# Fitting a nanobody to a response regulator

A binder facing a surface that mixes nonpolar groups with charges has to cover the former without stranding the latter away from water or a partner. A response regulator from Devosiaceae posed this problem, with aromatic rings, methionines and prolines lying among acidic and basic side chains.

Target sequence: MTKPNIFEGRRILVIEDDYWIMMDMINELQERGAEIVGPFPTVQKAVEMLEEGPDPDGAILDINVQGLRSYAVADVLKEKKIPFLFATGYDKSEVPAAYEDVPVFQKPVTATQIASVLIGG

Starting nanobody: QVQLQESGGGLVQPGGSLRLSCAASGDVFRISMVGWYRQSPGKQRELVATIMRDGETFHVYSVKGRFTISRENAKNAWYLQMNSLKPEDTGVYYCHAYIGKRGESWGQGTQVTVSS

A model of the two together, with the target as the first chain:
């Protein structure tokens, strides 16, 4: 009767400073059952939430947020063993070796790409 | 444990206003983020607005400029001021809180109906 919601029961952290891209991501995720942690337009607020609030089940990080690299968030997610991906509009050649194992997708990022990383599916 | 109770819903004409309240009780100091969600008939529950402990807010596009989430620290209460209401705002509005690392709480919901 009801087809599976691929993100049902999942808390997904979204970090994106472009309001319209952020809204597209939120809509895509919610239509498939996800609960949104955030969204956050700054690295600082995302780190603060990860320290004080819930651990998400996965995260989508814009690689550049308001001119800053989101690597501080990535470091926290790695420490907590939370799966995540980078979204970018830039050349992916600038990702440091420390994050070479992290998937990088060019925006717009699709629900299929997100699920492949965060759900393994 | 944190318990949330919404109030302030009702029937209102298009263009009207309502103020929803969410009162928290229990271990309220563990709340890290509060959000308002709404569910229209036949649709998934959707985010409307959030507010962090430090007062930083986010509003989805469909309500930005019309709705305002806020907090009253002294009362452990959160509000959603809804102005310029439209029929598409009709639905059940839920208060939601993240509690510590693994907890969350939802209110029972309050009906908002925008109709002439």
């Amino acid at each position: 009767m009801t087809k599976p919601n691929i993100f049902e029961g999942r808390r997904i952290l979204v970090i994106e400073d472009d309001y319209w891209i952020m809204m597209d991501m939120i809509n895509e995720l919610q239509e498939r059952g996800a609960e949104i942690v955030g969204p956050f337009p700054t690295v600082q607020k995302a780190v603060e939430m990860l320290e004080e609030g819930p651990d998400p089940d996965g995260a989508i990080l814009d690689i550049n947020v308001q001119g800053l690299r989101s690597y501080a968030v990535a470091d926290v997610l790695k420490e907590k063993k939370i799966p995540f991906l980078f979204a970018t509009g830039y050349d992916k050649s600038e990702v440091p070796a420390a994050y070479e194992d992290v998937p990088v997708f060019q925006k717009p990022v699709t629900a299929t790409q997100i699920a492949s990383v965060l759900i393994g599916g | 444990q944190v318990q949330l109770q919404e109030s302030g819903g009702g029937l209102v004409q298009p263009g009207g206003s309502l103020r929803l309240s969410c009162a928290a009780s229990g271990d309220v100091f563990r709340i890290s983020m509060v959000g308002w969600y709404r569910q229209s008939p036949g649709k998934q529950r959707e985010l409307v607005a959030t507010i962090m402990r430090d007062g930083e807010t986010f509003h989805v596009y469909s309500v930005k400029g019309r709705f305002t989430i806020s907090r009253e620290n002294a009362k452990n209460a959160w509000y959603l001021q809804m102005n310029s209401l439209k029929p598409e705002d009709t639905g059940v509005y839920y208060c939601h809180a993240y509690i510590g690392k693994r907890g969350e709480s939802w209110g029972q919901g309050t009906q908002v109906t925008v109709s002439s």

All structures and outcomes described here were computed, and none was measured in an assay. Each mutant was made from, and compared with, the best design so far, called the parent. Residues are numbered sequentially along each chain, not by an antibody scheme.

## 1. Ser32 to Ile

Binder Ser32, in CDR1, only grazed target Met49, Glu52, Gly53 and Pro54. Ser32 to Ile greatly improved predicted binding and was kept. The isoleucine rested against target Glu52, while binder Tyr98 gained target Met49 and left Arg11. The larger side chain probably filled space that serine had left open.

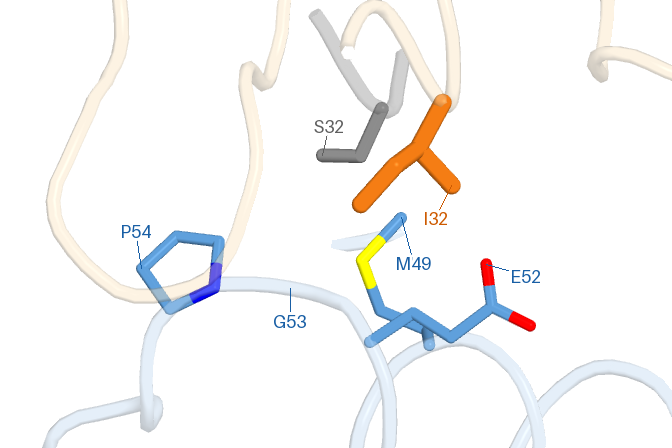
Ser32 to Ile, with the old side chain gray, the new one orange, and target Met49, Glu52, Gly53 and Pro54 blue. Only one of the repeated predictions is pictured each time, with dashes for its possible hydrogen bonds; the text follows the consensus of the predictions, so the two can differ.

## 2. Arg53 to Tyr and Gly100 to Asp

Binder Arg53, in CDR2, formed salt bridges with target Glu48 and Glu52, while Gly100, in CDR3, skimmed the target's Glu52 to Pro54 stretch. With both edits, predicted engagement was impaired, and the parent stayed. Tyr53 hydrogen-bonded to target Glu48, but the bridges were gone and Asp100 lay near target Glu52. Either change in charge could have been responsible.

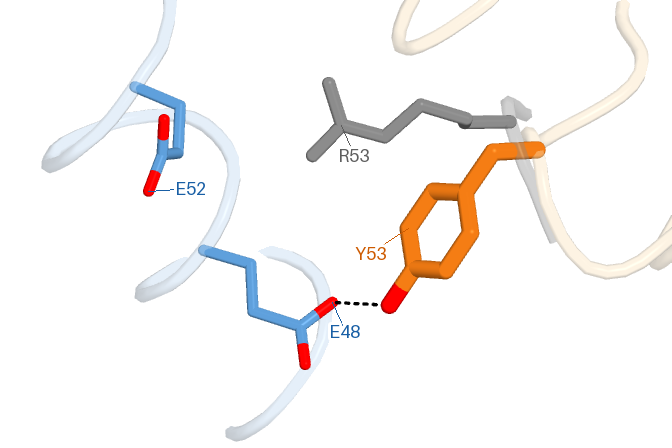
Arg53 to Tyr beside target Glu48 and Glu52.

## 3. Gly100 to Glu

Binder Gly100, at the edge of target Glu52, Gly53 and Pro54, was next changed alone. Modelled binding with Gly100 to Glu worsened sharply, so glycine remained. The new carboxylate approached target Glu52, and framework contacts with target Tyr19 and Met23 were lost. Repulsion may have shifted the whole binder.

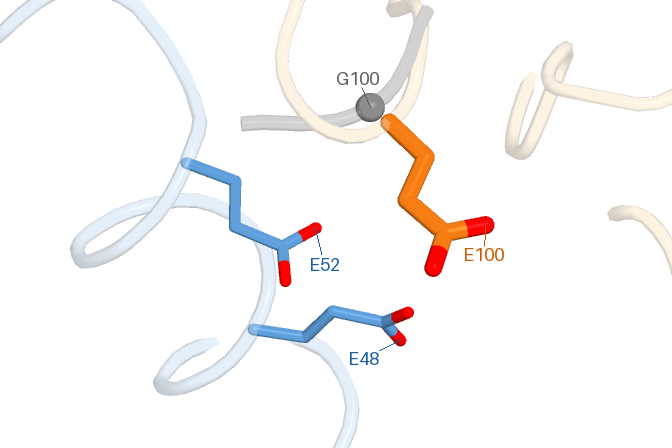
Gly100 to Glu near target Glu48 and Glu52, with the old binder laid onto the new pose.

## 4. Asp54 to Tyr

Binder Asp54, in CDR2, made a salt bridge with target Lys45. Asp54 to Tyr strongly disfavored predicted binding and was discarded. The mutant could not be placed reliably on the target, so loss of the charge pair was only a plausible explanation.

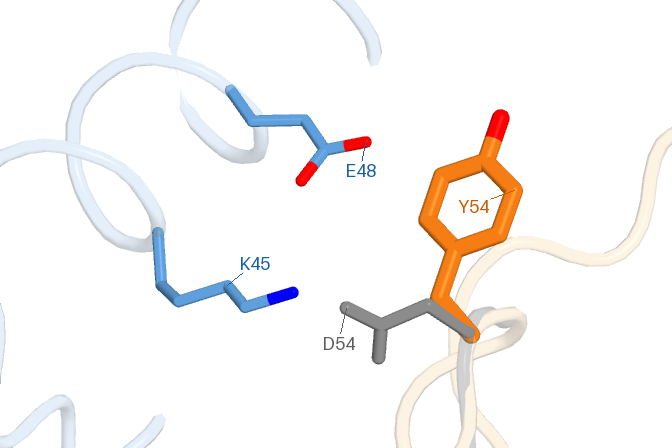
Asp54 to Tyr with target Lys45 and Glu48.

## 5. Met52 to Phe

Binder Met52, in CDR2, lay against target Phe40 and Lys45. After Met52 to Phe, the binder showed a computed gain in affinity and became the parent. The ring kept both contacts and added target Pro41, while binder Met33 also reached target Phe40. A broad, rigid ring probably covered this patch better than a flexible chain.

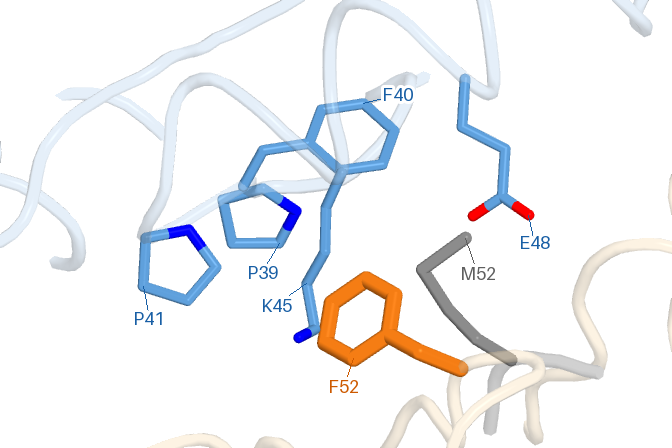
Met52 to Phe with target Phe40, Pro41 and Lys45.

## 6. Phe58 to Tyr and Glu104 to Ile

Binder Phe58, in CDR2, touched target Tyr19, Met22, Met23, Ile26 and Pro39, and Glu104, in CDR3, sat near the like-charged target Glu35. When the binder carried both edits, its predicted affinity fell steeply, and neither was kept. Tyr58 retained all but target Met23, and Ile104 met target Arg11 and Pro54. A hydroxyl in nonpolar surroundings may have been costly, as may the removal of an acid near the target arginine.

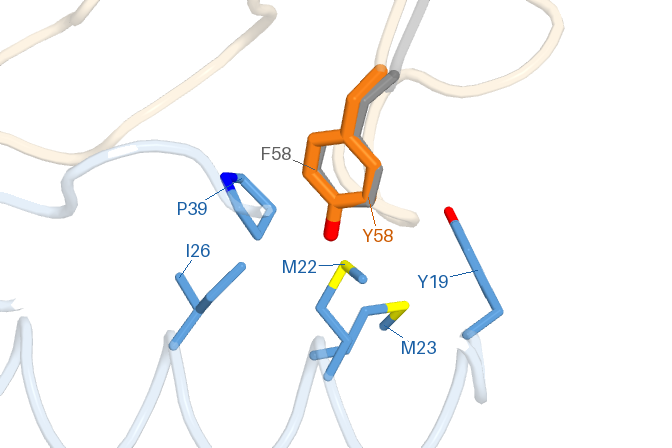
Phe58 to Tyr among target Tyr19, Met22, Met23, Ile26 and Pro39.

## 7. Phe52 to Leu

Binder Phe52 covered target Phe40, Pro41 and Lys45. Phe52 to Leu impaired predicted binding and was dropped. Leucine reached only the lysine, and binder Arg53 lost its bridge to target Glu48. Nonpolar character without the ring's reach was apparently not enough.

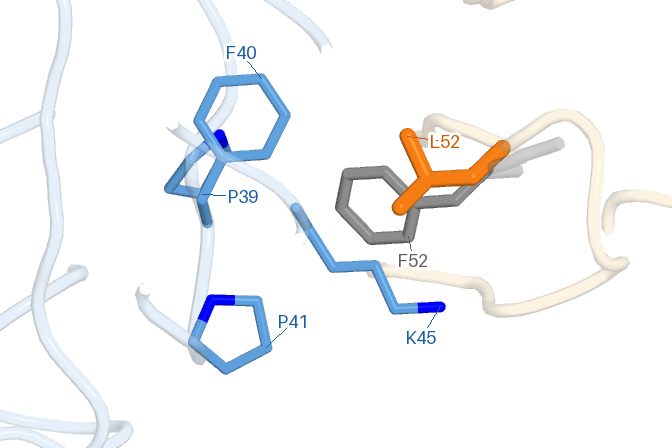
Phe52 to Leu with target Pro39, Phe40, Pro41 and Lys45.

## 8. Phe58 to Ile

Binder Phe58 lay between target Pro39 and the helix bearing Tyr19, Met22, Met23 and Ile26. Once the binder took on Phe58 to Ile, its expected engagement was enhanced, and the edit was carried forward. Isoleucine kept target Met22 and Pro39 and added Pro41. It touched fewer residues, so the contacts did not readily explain the gain, though a compact side chain may have fitted the prolines better.

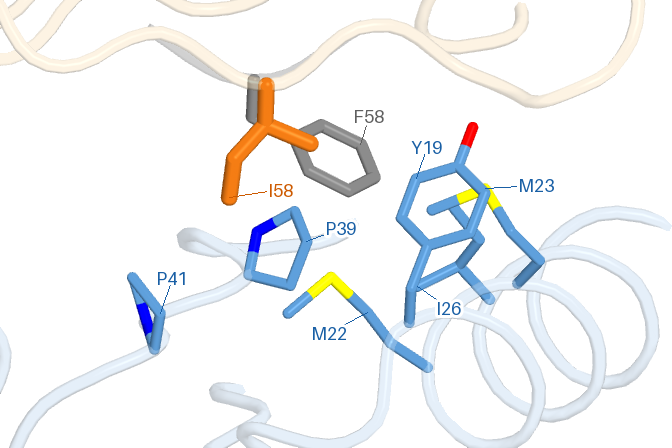
Phe58 to Ile among target Tyr19, Met22, Met23, Ile26, Pro39 and Pro41.

## 9. Tyr98 to Val

Binder Tyr98, in CDR3, spanned target Val37, Met49 and Pro54. Computed binding with Tyr98 to Val worsened, and tyrosine stayed. Valine kept only the methionine contact, and binder Arg53 lost its bridge to target Glu52. The short side chain probably could not cover this nonpolar patch.

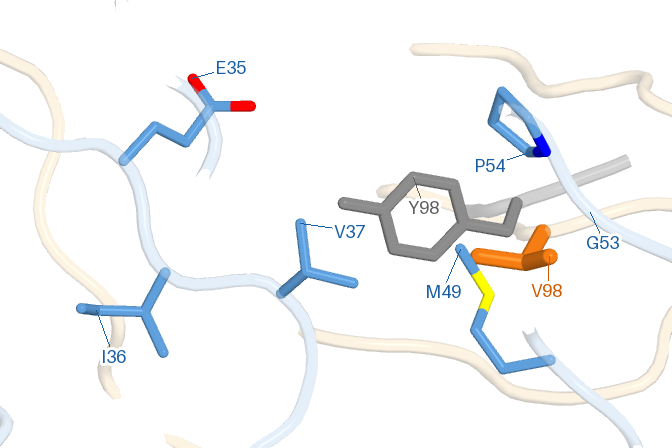
Tyr98 to Val with target Val37, Met49 and Pro54.

## 10. Tyr98 to Arg

The same binder tyrosine, on target Val37, Met49 and Pro54, was exchanged for a long, charged residue. Tyr98 to Arg heavily disfavored modelled binding and was set aside. Arginine formed a salt bridge with target Glu35 and still touched Val37, but left Met49 and Pro54. The ion pair apparently did not repay the lost nonpolar contact.

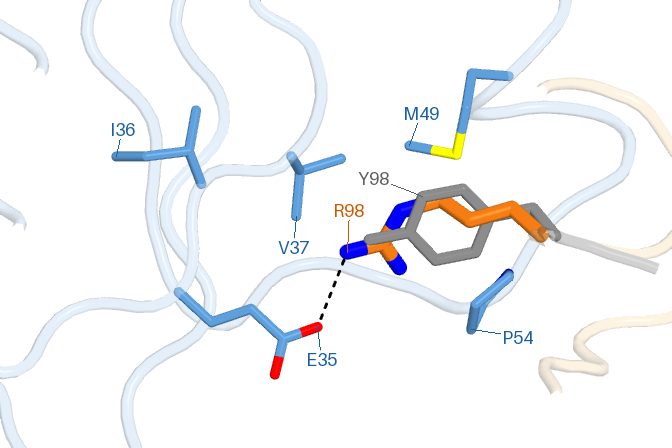
Tyr98 to Arg with target Glu35, Val37, Met49 and Pro54.

## 11. Met33 to Tyr and Gly103 to Ala

Binder Met33, in CDR1, rested on target Gly38 and Phe40, while Gly103, in CDR3, brushed target Pro54. After both edits, the binder showed a predicted gain in affinity and became the parent. Tyr33 stayed against target Phe40 and hydrogen-bonded to the Gly38 backbone, whereas Ala103 remained peripheral. Binder Ile32 also reached target Met49. The hydrogen bond was a plausible contributor, but neither edit was made alone.

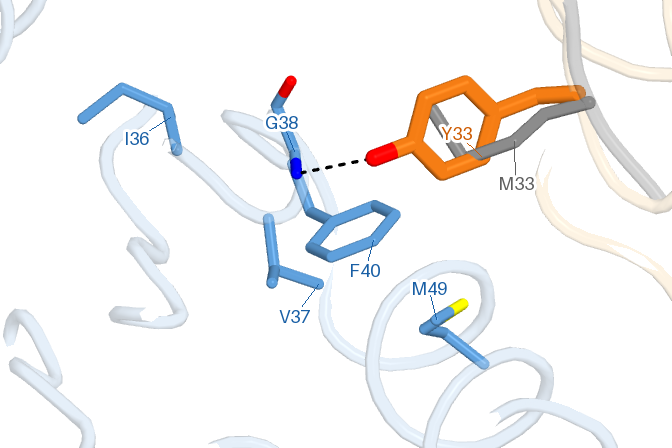
Met33 to Tyr with target Gly38, Phe40 and Met49.

## 12. Phe52 to Thr and Tyr98 to Leu

Binder Phe52 touched target Phe40, Pro41 and Lys45, and binder Tyr98 touched target Val37, Met49 and Pro54. With both rings replaced, expected affinity fell far, and the parent stood. No dependable arrangement of the complex emerged. Both patches may have lost their cover, but the effects could not be separated.

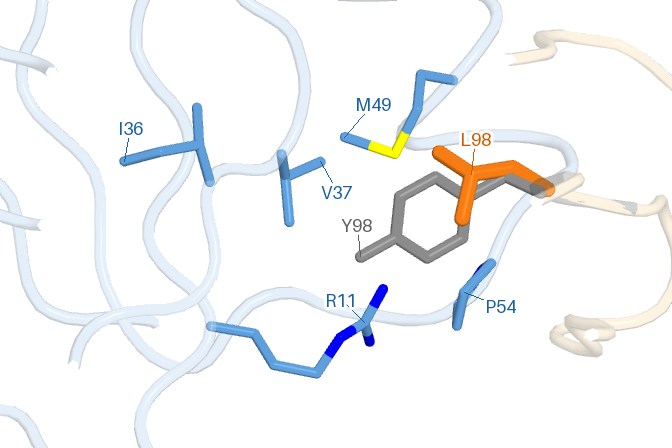
Tyr98 to Leu with target Val37, Met49 and Pro54.

## 13. Tyr33 to Ser

Binder Tyr33 bonded to the backbone of target Gly38 and leaned on Phe40. Tyr33 to Ser impaired computed binding and was not kept. Serine lost both interactions and scarcely reached target Met49. This suggested that a hydroxyl served here only on a side chain long enough to deliver it.

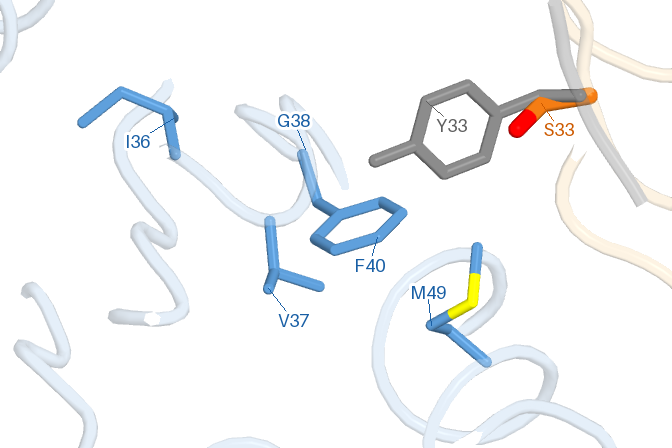
Tyr33 to Ser with target Gly38, Phe40 and Met49.

## 14. Phe52 to Glu

The ring of binder Phe52 lay on target Phe40 and Pro41 and the positively charged Lys45. When the binder took on Phe52 to Glu, predicted engagement was severely impaired, and the ring was retained. Glutamate touched target Phe40 and Lys45 but missed Pro41 and formed no salt bridge. Partly burying an unpaired charge was the likely cost.

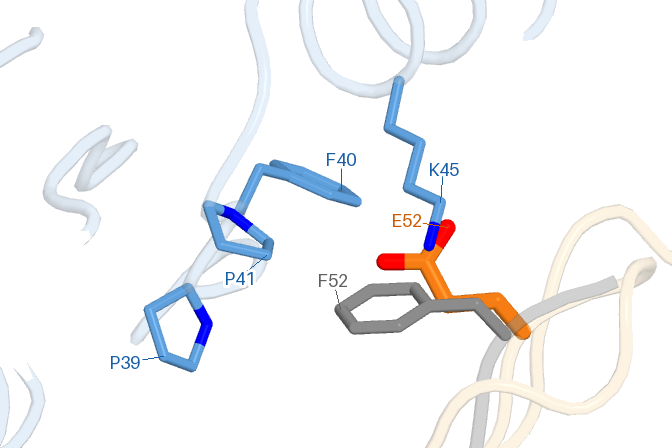
Phe52 to Glu with target Pro39, Phe40, Pro41 and Lys45.

## 15. Arg53 to Lys and Ala103 to Ser

Binder Arg53 paired with target Glu48 and Glu52, while binder Ala103 hardly met target Pro54. Modelled binding with both edits held about level, and the parent was unchanged. Lys53 bridged only target Glu48, and Ser103 remained marginal. Keeping a positive charge may have mattered more than keeping both bridges.

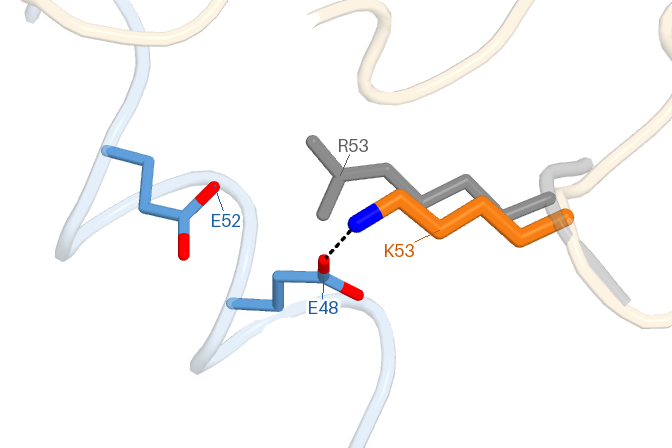
Arg53 to Lys beside target Glu48 and Glu52.

## 16. Arg102 to Leu

Binder Arg102, in CDR3, hydrogen-bonded to the backbone of target Glu52 and Gly53, lay along Pro54 and formed a salt bridge with Asp55, although target Lys80 was close. Arg102 to Leu strongly disfavored predicted binding and was discarded. Leucine made no lasting contact, losing even the bond between backbones. The arginine side chain had probably held this part of CDR3 against the target loop.

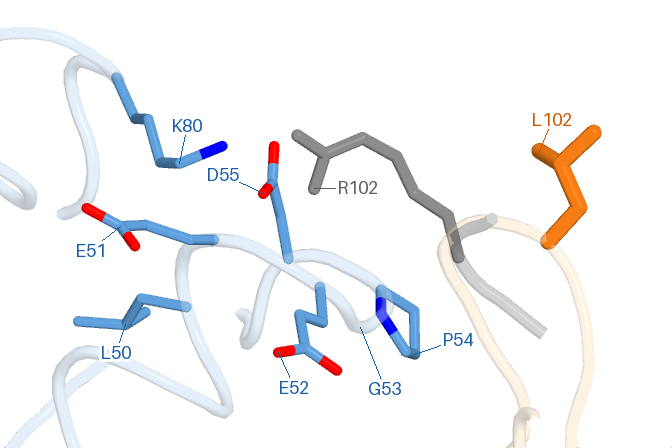
Arg102 to Leu with target Glu52, Gly53, Pro54, Asp55 and Lys80.

## 17. Phe52 to Asn

Binder Phe52 still covered target Phe40, Pro41 and Lys45. After Phe52 to Asn, the binder showed a large loss in computed affinity, and the parent stayed. Asparagine only grazed the lysine, which also lost its salt bridge with binder Glu56. A small polar residue seemed unable either to cover the patch or to support the neighboring charge pair.

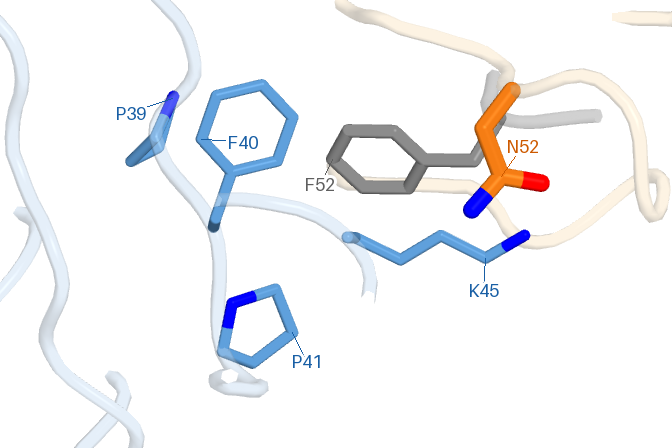
Phe52 to Asn with target Pro39, Phe40, Pro41 and Lys45.

## 18. Ile58 to Val and Tyr98 to His

Binder Ile58 touched target Met22, Pro39 and Pro41, and binder Tyr98 touched target Val37, Met49 and Pro54. When the binder carried both edits, its predicted affinity fell sharply, and neither was adopted. The modelled complex was too uncertain to interpret. Both edits reduced nonpolar surface, but neither could be singled out.

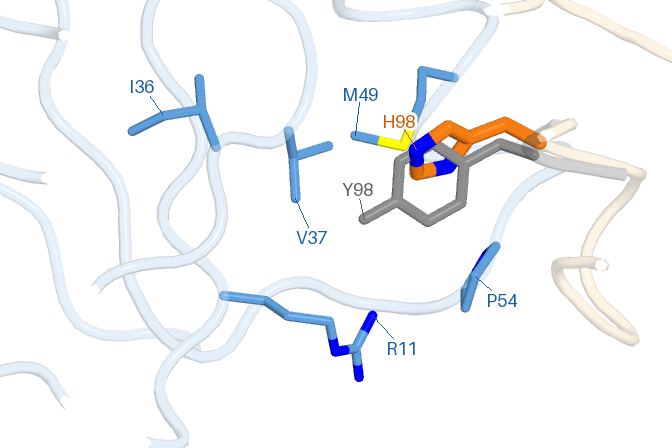
Tyr98 to His with target Val37, Met49 and Pro54.

## What the target wants from a binder

The best design was mutant 11, which was predicted to bind far better than the start and had a confidently modelled interface. It carried Ser32 to Ile, Met33 to Tyr, Met52 to Phe, Phe58 to Ile and Gly103 to Ala.

Final nanobody: QVQLQESGGGLVQPGGSLRLSCAASGDVFRIIYVGWYRQSPGKQRELVATIFRDGETIHVYSVKGRFTISRENAKNAWYLQMNSLKPEDTGVYYCHAYIGKRAESWGQGTQVTVSS

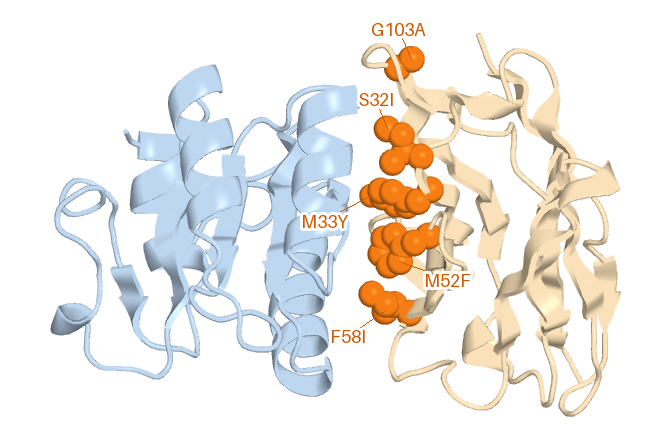
The final complex, with the target pale blue, the binder pale orange and the side chains that differ from the start as orange spheres.

The predictions favored aromatic rings on the target's nonpolar patches: binder Phe52 over target Phe40 and Pro41, binder Tyr98 across target Val37, Met49 and Pro54, and binder Tyr33 on target Phe40, bonded to the Gly38 backbone. They favored isoleucine at binder position 32, against target Met49 and Glu52, and at 58, against target Met22, Pro39 and Pro41.

Around these, they favored complementary charges: binder Asp54 at target Lys45, binder Arg102 at target Asp55, and probably arginine or lysine at binder position 53, facing target Glu48. They argued against an acid at binder position 100, a small residue at 33, and smaller or charged replacements for the rings at 52 and 98, even when the exchange offered a new salt bridge.